Side-chain changes in a nanobody against a Zn-ribbon OB-fold protein

A surface that mixes acidic and basic side chains with exposed backbone and only a few nonpolar groups poses a problem of matching, because a group that suits one residue may sit badly beside the next. The site considered here, formed by strands and loops of a Zn-ribbon domain-containing OB-fold protein from Nocardiaceae, is such a surface. All structures and effects described are computed, and none has been measured in an experiment.

Target sequence: MATVRQPDRRLVGEDWYRQTAAGIELLVSDCNTCGRRWFPPRRACSSCASTDLTRTHTGARGIAYASSKVHVGGAPWPKEYVLSYIDIDGVRVLMHTDSDQALAPDTPVTVALGHIGTDGTTELWSYTAHPVSNDVESPEVTS

Starting nanobody: EVQLVESGGGVVQPGGSLRLSCVASRIILRFADMAWYRQTPGNQRDWLATIYRSGSTRYADSVKGRFTVSRDNAKNTVYLQMNSLRPEDTALYYCRDQWPDYWGQGTLVTVSS

A model of the two together, with the target as the first chain:
Amino acid sequence: MATVRQPDRRLVGEDWYRQTAAGIELLVSDCNTCGRRWFPPRRACSSCASTDLTRTHTGARGIAYASSKVHVGGAPWPKEYVLSYIDIDGVRVLMHTDSDQALAPDTPVTVALGHIGTDGTTELWSYTAHPVSNDVESPEVTS
Amino acid sequence: EVQLVESGGGVVQPGGSLRLSCVASRIILRFADMAWYRQTPGNQRDWLATIYRSGSTRYADSVKGRFTVSRDNAKNTVYLQMNSLRPEDTALYYCRDQWPDYWGQGTLVTVSS
């Protein structure tokens, strides 16, 4: 068998997150006037129009709010994949999810770099949700 | 529907302390991000403090170092400990659940000599 070359990788949405040892932290805008937090970051608060915003980062842990398995993908996305709304430190963010099945509500996740699609031979990577394994990671065998 | 009930308001002298409580029903507080606001007549509600479900907190500059927000998930209650109170802290104090956007009825705090 011939040696398999690793595919090239391209990061998507780099301006909206940072990588840390604890995982991916999302860049947010904190409104100092009304207390709301926004992702992606923005120059004006979408709730109160204040321009008094501070750029900060979330932690890397969140909770699934809603999740769906998508069955109709098109390039560069897989034919099937899971998307979830994840609540992280005051923002609700839609992201690809490292799971074969839609997550149950309130499933804890970590945010980490993950493969979200392929454009030609180039892998696309971005922030993705990863369900937290308690003790043993086992796939669901029966339904 | 969600209900948020604030309590613990009253009349206190400058320099005094009060602890406000916000009891939530029909939500699981462990999964909620909660905030405190206050309002004086003729003005918009001012944000004071937020406590996220992670336990992280944020404070407005006007109250930083004097107020502390905390939660007790077993009692479904959020607290606001207010120390070193000043006459300008006189207001109606509200707690808020940001998703969906619910408010309590408020509890009155009067700081006067």

Numbering runs sequentially along each chain and follows no antibody scheme. Mutations are always in the binder, and each variant is made from, and compared with, the current lead.

At the start, binder Asp33, Tyr37 and Arg58 hydrogen-bond to the target backbone, and Trp47 rests on target Asn32, Cys34 and Gly35. Binder Arg58 and Asp101 form salt bridges with target Asp30 and Arg36, respectively.

The first variant combines Phe31→Gln in CDR1 with Tyr52→Lys and Ser54→Asn in CDR2. Phe31 has no stable contact, Tyr52 lies against target Arg37, Asp89 and Gly90, and Ser54 grazes Asp89. The set is predicted to be harmful, and no reliable pose emerges. Replacing a well-packed ring with a positive charge near Arg37 may contribute.

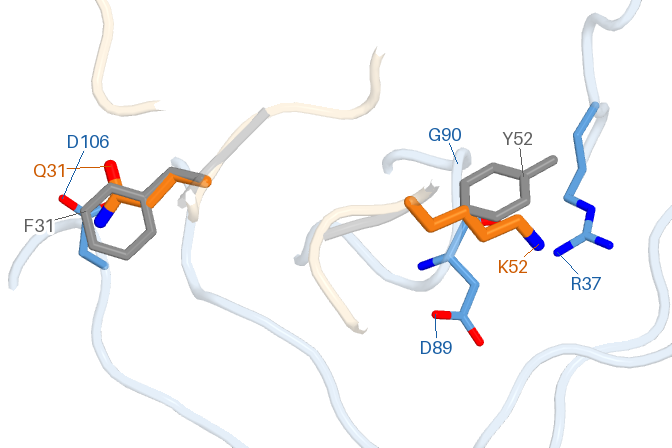
Tyr52→Lys and Phe31→Gln laid onto the earlier pose near target Arg37, Asp89, Gly90 and Asp106, with old side chains gray, new ones orange and target residues blue. Throughout, dashed lines are the polar contacts of just the one model drawn; the discussion ignores those that don't recur across predictions.

Arg53→Tyr replaces a CDR2 side chain that lies against target Asp87. It is predicted to be helpful and becomes the current lead. The ring settles on target Gly62 and Ile63, an uncharged patch that probably suits it better than it would arginine.

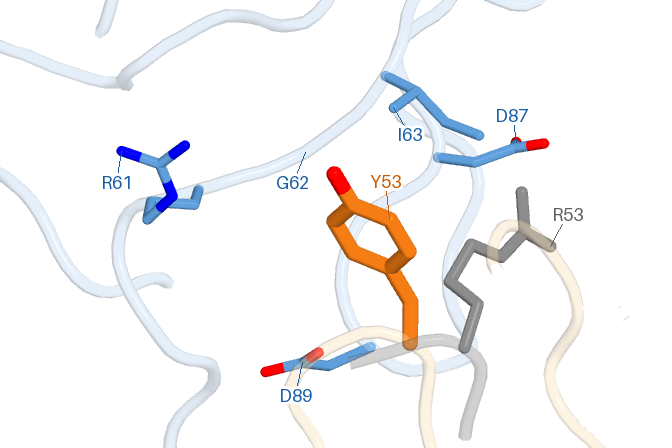
Arg53→Tyr with target Gly62, Ile63 and Asp87.

Next come Phe31→Tyr, Tyr53→Arg and Ser56→Arg. Phe31 now contacts target Ile63 and Asp106, Tyr53 covers Gly62 and Ile63, and Ser56 brushes Asp89. The prediction is that the combination is very harmful, with no dependable pose. It undoes the preceding gain and makes both neighbours of Ile63 more polar, which may explain part of the loss.

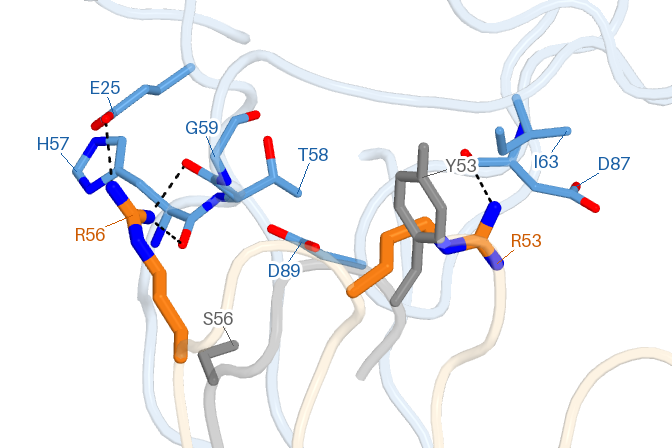
Tyr53→Arg and Ser56→Arg with target Gly59, Ile63, Asp87 and Asp89.

Asp33→Glu and Tyr52→Pro alter the CDR1 hydrogen-bond partner of the target Gly90 backbone and the ring over Arg37, Asp89 and Gly90. Together they are predicted to be severely harmful, leaving the binding mode unresolved. Glutamate may overreach, while proline removes the ring and constrains the backbone.

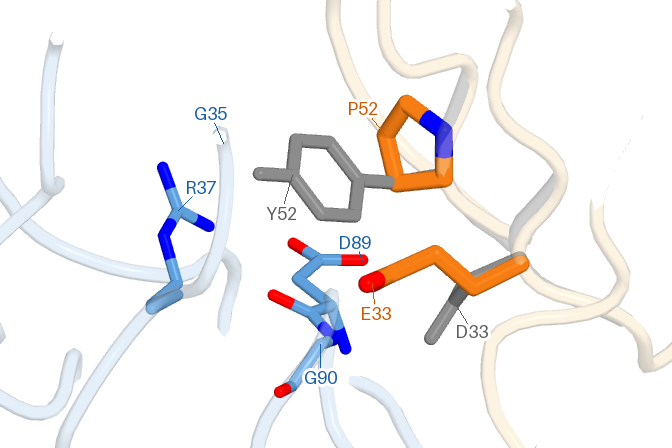
Tyr52→Pro and Asp33→Glu laid onto the earlier pose beside target Arg37, Asp89 and Gly90.

Arg30→Glu (CDR1), Thr50→Val (CDR2) and Asp101→Gly (CDR3) involve little direct contact. Thr50 just reaches target Gly35, and the others have no steady partner in this lead. The trio is predicted to be helpful and is carried forward. None of the new residues holds a contact, but the pose shifts: Asp33 loses its bond to target Gly90, and binder Arg96 moves away from target Arg36. Less repulsion between the arginines may be a factor.

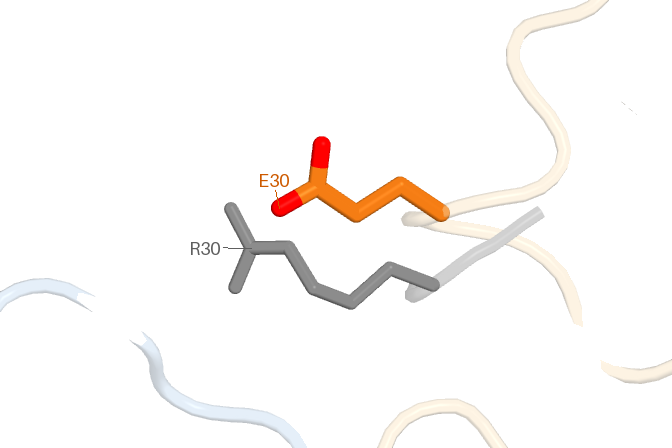
Arg30→Glu, with no target residue near enough to draw.

Tyr52→Asp and Tyr53→Glu replace the rings lying on target Asp89 and Gly90 and on Gly62 and Ile63. A strongly harmful effect is predicted, and the variant finds no convincing pose. It plausibly suffers both from lost packing and from new acids near target Asp87 and Asp89.

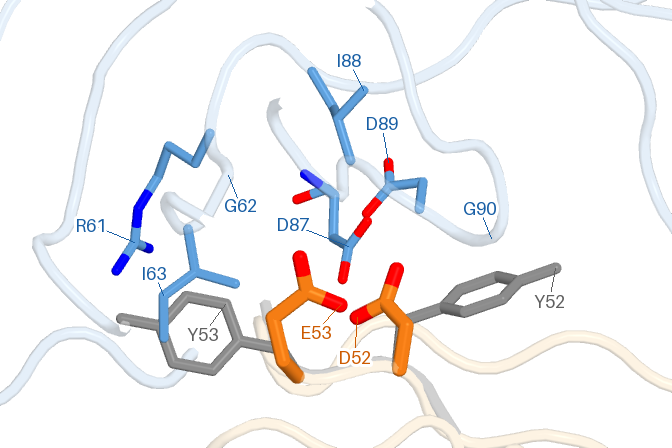
Tyr53→Glu and Tyr52→Asp laid onto the earlier pose near target Ile63, Asp87, Asp89 and Gly90.

Ile28→Asp in CDR1 and Pro100→Asp in CDR3 change residues with no persistent target contact. The pair is predicted to be helpful, giving a new lead. Neither aspartate engages the target, but binder Trp99 now packs against target Asp87, Gly90 and Val91. Removing the adjacent proline may let CDR3 settle, although the two mutations are not tested apart.

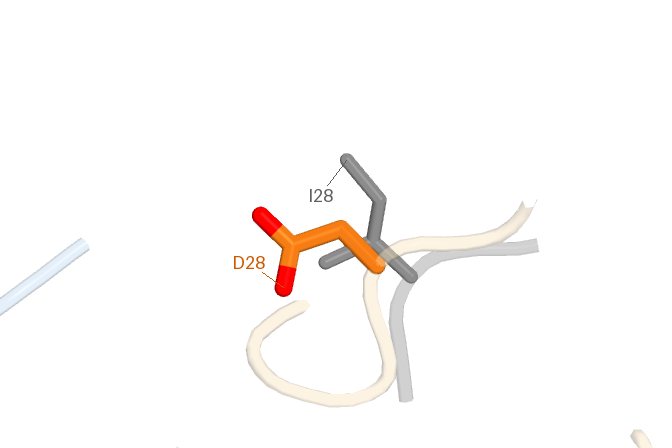
Ile28→Asp, with no target residue within drawing range.

Tyr53→Arg alone removes the ring from target Gly62 and Ile63. This reversion is predicted to be harmful. Arginine keeps only Ile63, and binder Ser54 loses its backbone hydrogen bond to target Arg61, though Trp47, Arg58 and Gln98 gain contacts. A bulky cation seems poorly suited to this nonpolar spot.

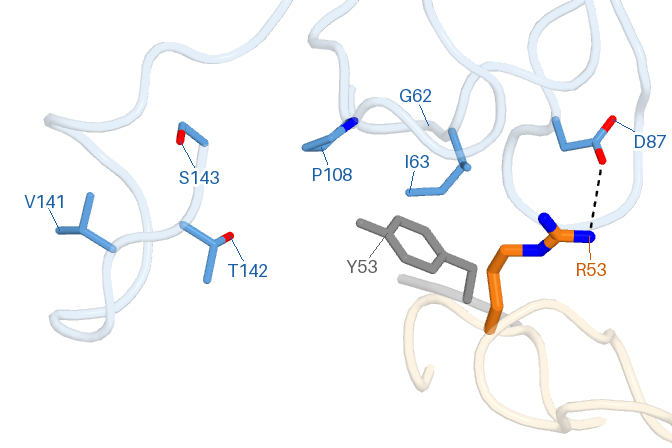
Tyr53→Arg with target Gly62, Ile63 and Asp87.

Another variant joins Tyr53→Gln, Ser54→Trp and Trp99→Asp. Tyr53 covers target Gly62 and Ile63, Ser54 hydrogen-bonds to Arg61 and Asp89, and Trp99 spans Asp87, Gly90, Val91 and Arg92. It is predicted to be highly harmful and yields no credible pose. Crowding at position 54 and an acid near Asp87 are both possible causes.

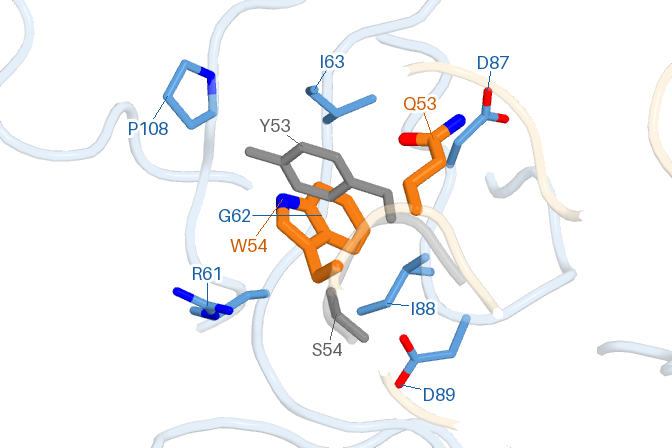
Ser54→Trp and Tyr53→Gln with target Arg61, Gly62, Ile63 and Asp89.

Trp99→Tyr puts a smaller ring in place of the indole spanning target Asp87, Gly90, Val91 and Arg92. The exchange is predicted to be harmful. Tyrosine adds hydrogen bonds to the backbone of Gly90 and Val91 but no longer packs against Val91, suggesting that broad coverage matters more here than polar bonds.

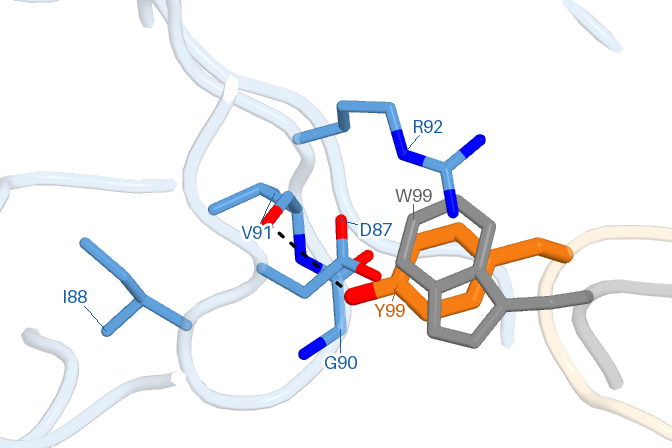
Trp99→Tyr with target Asp87, Gly90, Val91 and Arg92.

Phe31→Tyr, Tyr53→Arg and Ser56→Arg recur on the present lead, where the old residues still meet target Ile63 and Asp106, Gly62 and Ile63, and, faintly, Asp89. Again they are predicted to be harmful, though less so than before. Arg56 rests on target Gly59 and forms a salt bridge with Asp89, but Tyr31 loses Ile63, Arg53 loses Gly62, and the Ser54 bond to Arg61 disappears. The new ion pair apparently cannot compensate.

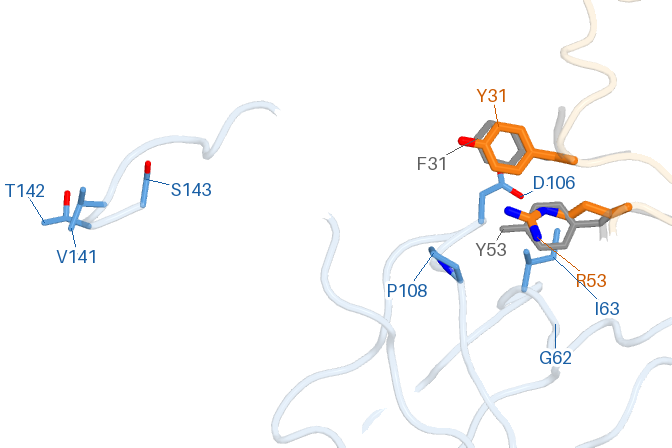
Tyr53→Arg and Phe31→Tyr with target Gly62, Ile63 and Asp106.

Tyr53→Arg is then paired with Gly101→Asp, changing the ring on target Gly62 and Ile63 and a glycine without contacts. This too is predicted to be harmful. Asp101 finds no partner and Arg53 retains only Ile63, while Gln98 gains a bond to target Gly35 and Ser54 loses its bond to Arg61. The arginine alone could account for the result.

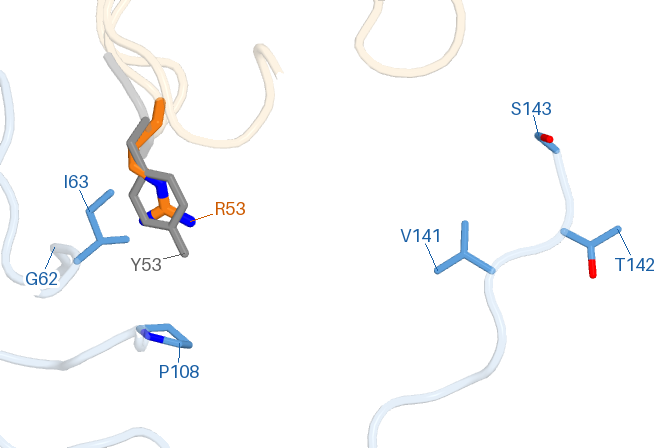
Tyr53→Arg beside target Gly62 and Ile63.

Tyr53→Ser puts a small polar group in place of the same ring on target Gly62 and Ile63. It is predicted to be harmless, leaving matters about level, and the lead is retained. Serine scarcely reaches Ile63, and the Ser54 bond to Arg61 is again lost. Both ring and bond thus appear dispensable, which implicates arginine's own charge or bulk in the earlier results.

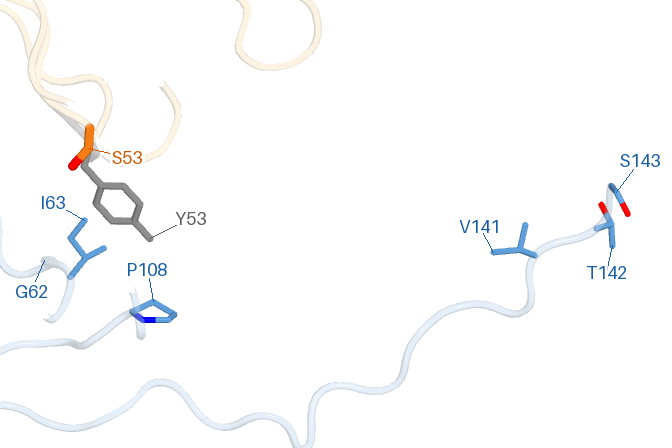
Tyr53→Ser beside target Gly62 and Ile63.

Ser54→Pro and Ser56→Gln replace one serine bonded to target Arg61 and Asp89 and another that skims Asp89. The predicted effect is harmful. Gln56 hydrogen-bonds to target Arg37 and the His57 backbone and contacts Thr58 and Asp89, while Tyr52 regains Arg37. Pro54, however, only leans on Arg61. Losing the bond to Asp89, or stiffening the loop, may outweigh the gains.

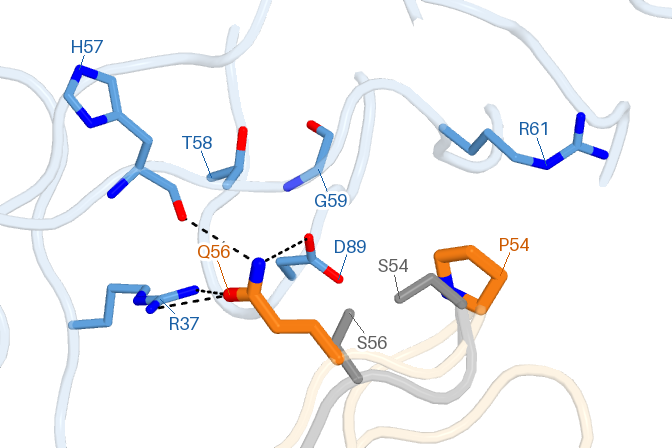
Ser56→Gln and Ser54→Pro with target Arg37, His57, Arg61 and Asp89.

Glu30→Ser and Trp99→Glu change a residue without contacts and the indole over target Asp87, Gly90, Val91 and Arg92. The variant is predicted to be harmful. The pose shifts, and Glu99 pairs with Arg92 but also approaches Asp87. Repulsion and lost packing probably outweigh the salt bridge.

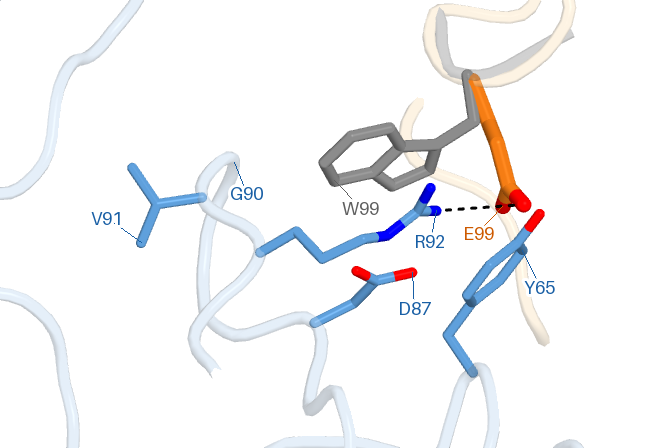
Trp99→Glu with target Asp87, Val91 and Arg92.

Tyr53→Ala and Gln98→Met alter the ring on target Gly62 and Ile63 and a CDR3 residue with no lasting contact. This pair is predicted to be helpful and is kept. Ala53 only grazes Ile63 and Ser54 loses its bond to Arg61, but Met98 packs against target Arg36 and hydrogen-bonds to it through its own backbone. Binder Tyr37, Tyr52 and Arg58 also gain contacts with target Cys34, Arg37 and Cys31, respectively. Since serine at 53 changes little, methionine lying along the arginine's aliphatic stem is the likelier cause, though it is never tested alone.

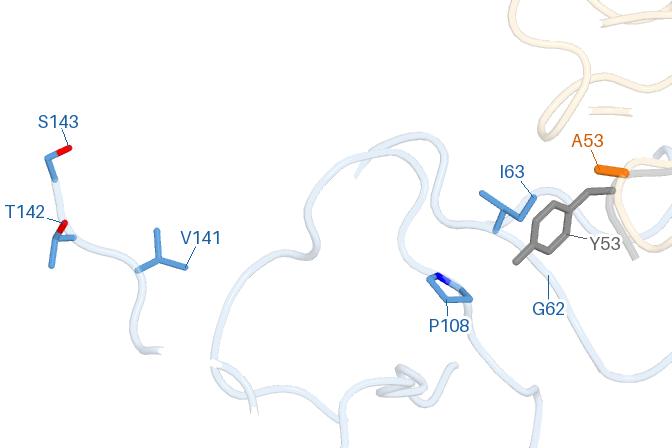
Tyr53→Ala beside target Gly62 and Ile63.

This last variant is the best overall, with a confidently modelled interface and a large predicted improvement on the start. It carries Ile28→Asp, Arg30→Glu, Thr50→Val, Arg53→Ala, Gln98→Met, Pro100→Asp and Asp101→Gly.

Final nanobody: EVQLVESGGGVVQPGGSLRLSCVASRIDLEFADMAWYRQTPGNQRDWLAVIYASGSTRYADSVKGRFTVSRDNAKNTVYLQMNSLRPEDTALYYCRDMWDGYWGQGTLVTVSS

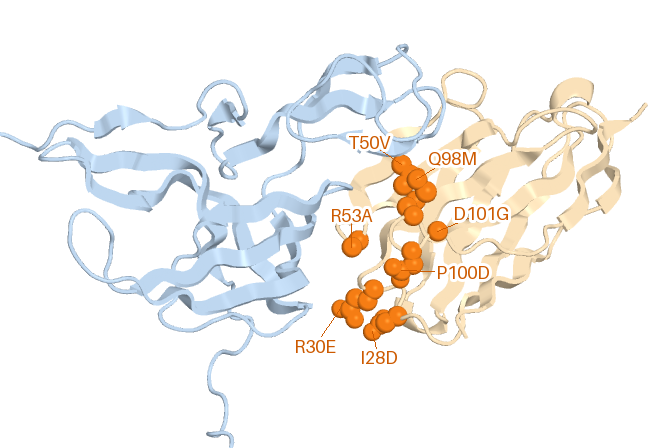
The final complex, with the target pale blue, the binder pale orange and side chains that differ from the start as orange spheres.

For this target, the predictions favor broad rings and nonpolar side chains laid over its mixed surface: binder Trp99 across target Asp87 and Gly90 to Arg92, Tyr52 on Arg37, Asp89 and Gly90, Phe31 on Ile63 and Asp106, Trp47 on Cys34 and Gly35, and probably Met98 on Arg36. Polar anchors accompany them in the final model. Binder Asp33 and Tyr37 bond to the target backbone, Ser54 bonds to Asp89, and Arg58 both pairs with Asp30 and bonds to the backbone of Cys31 and Gly35. Position 53 accepts tyrosine or a small neutral residue.

The predictions disfavor arginine at 53 and a smaller ring at 99. On the evidence of combined mutations only, they also disfavor acids at 52, 53 or 99, lysine or proline at 52, and proline or tryptophan at 54. Extra hydrogen bonds and salt bridges do not appear to repay the loss of well-placed packing.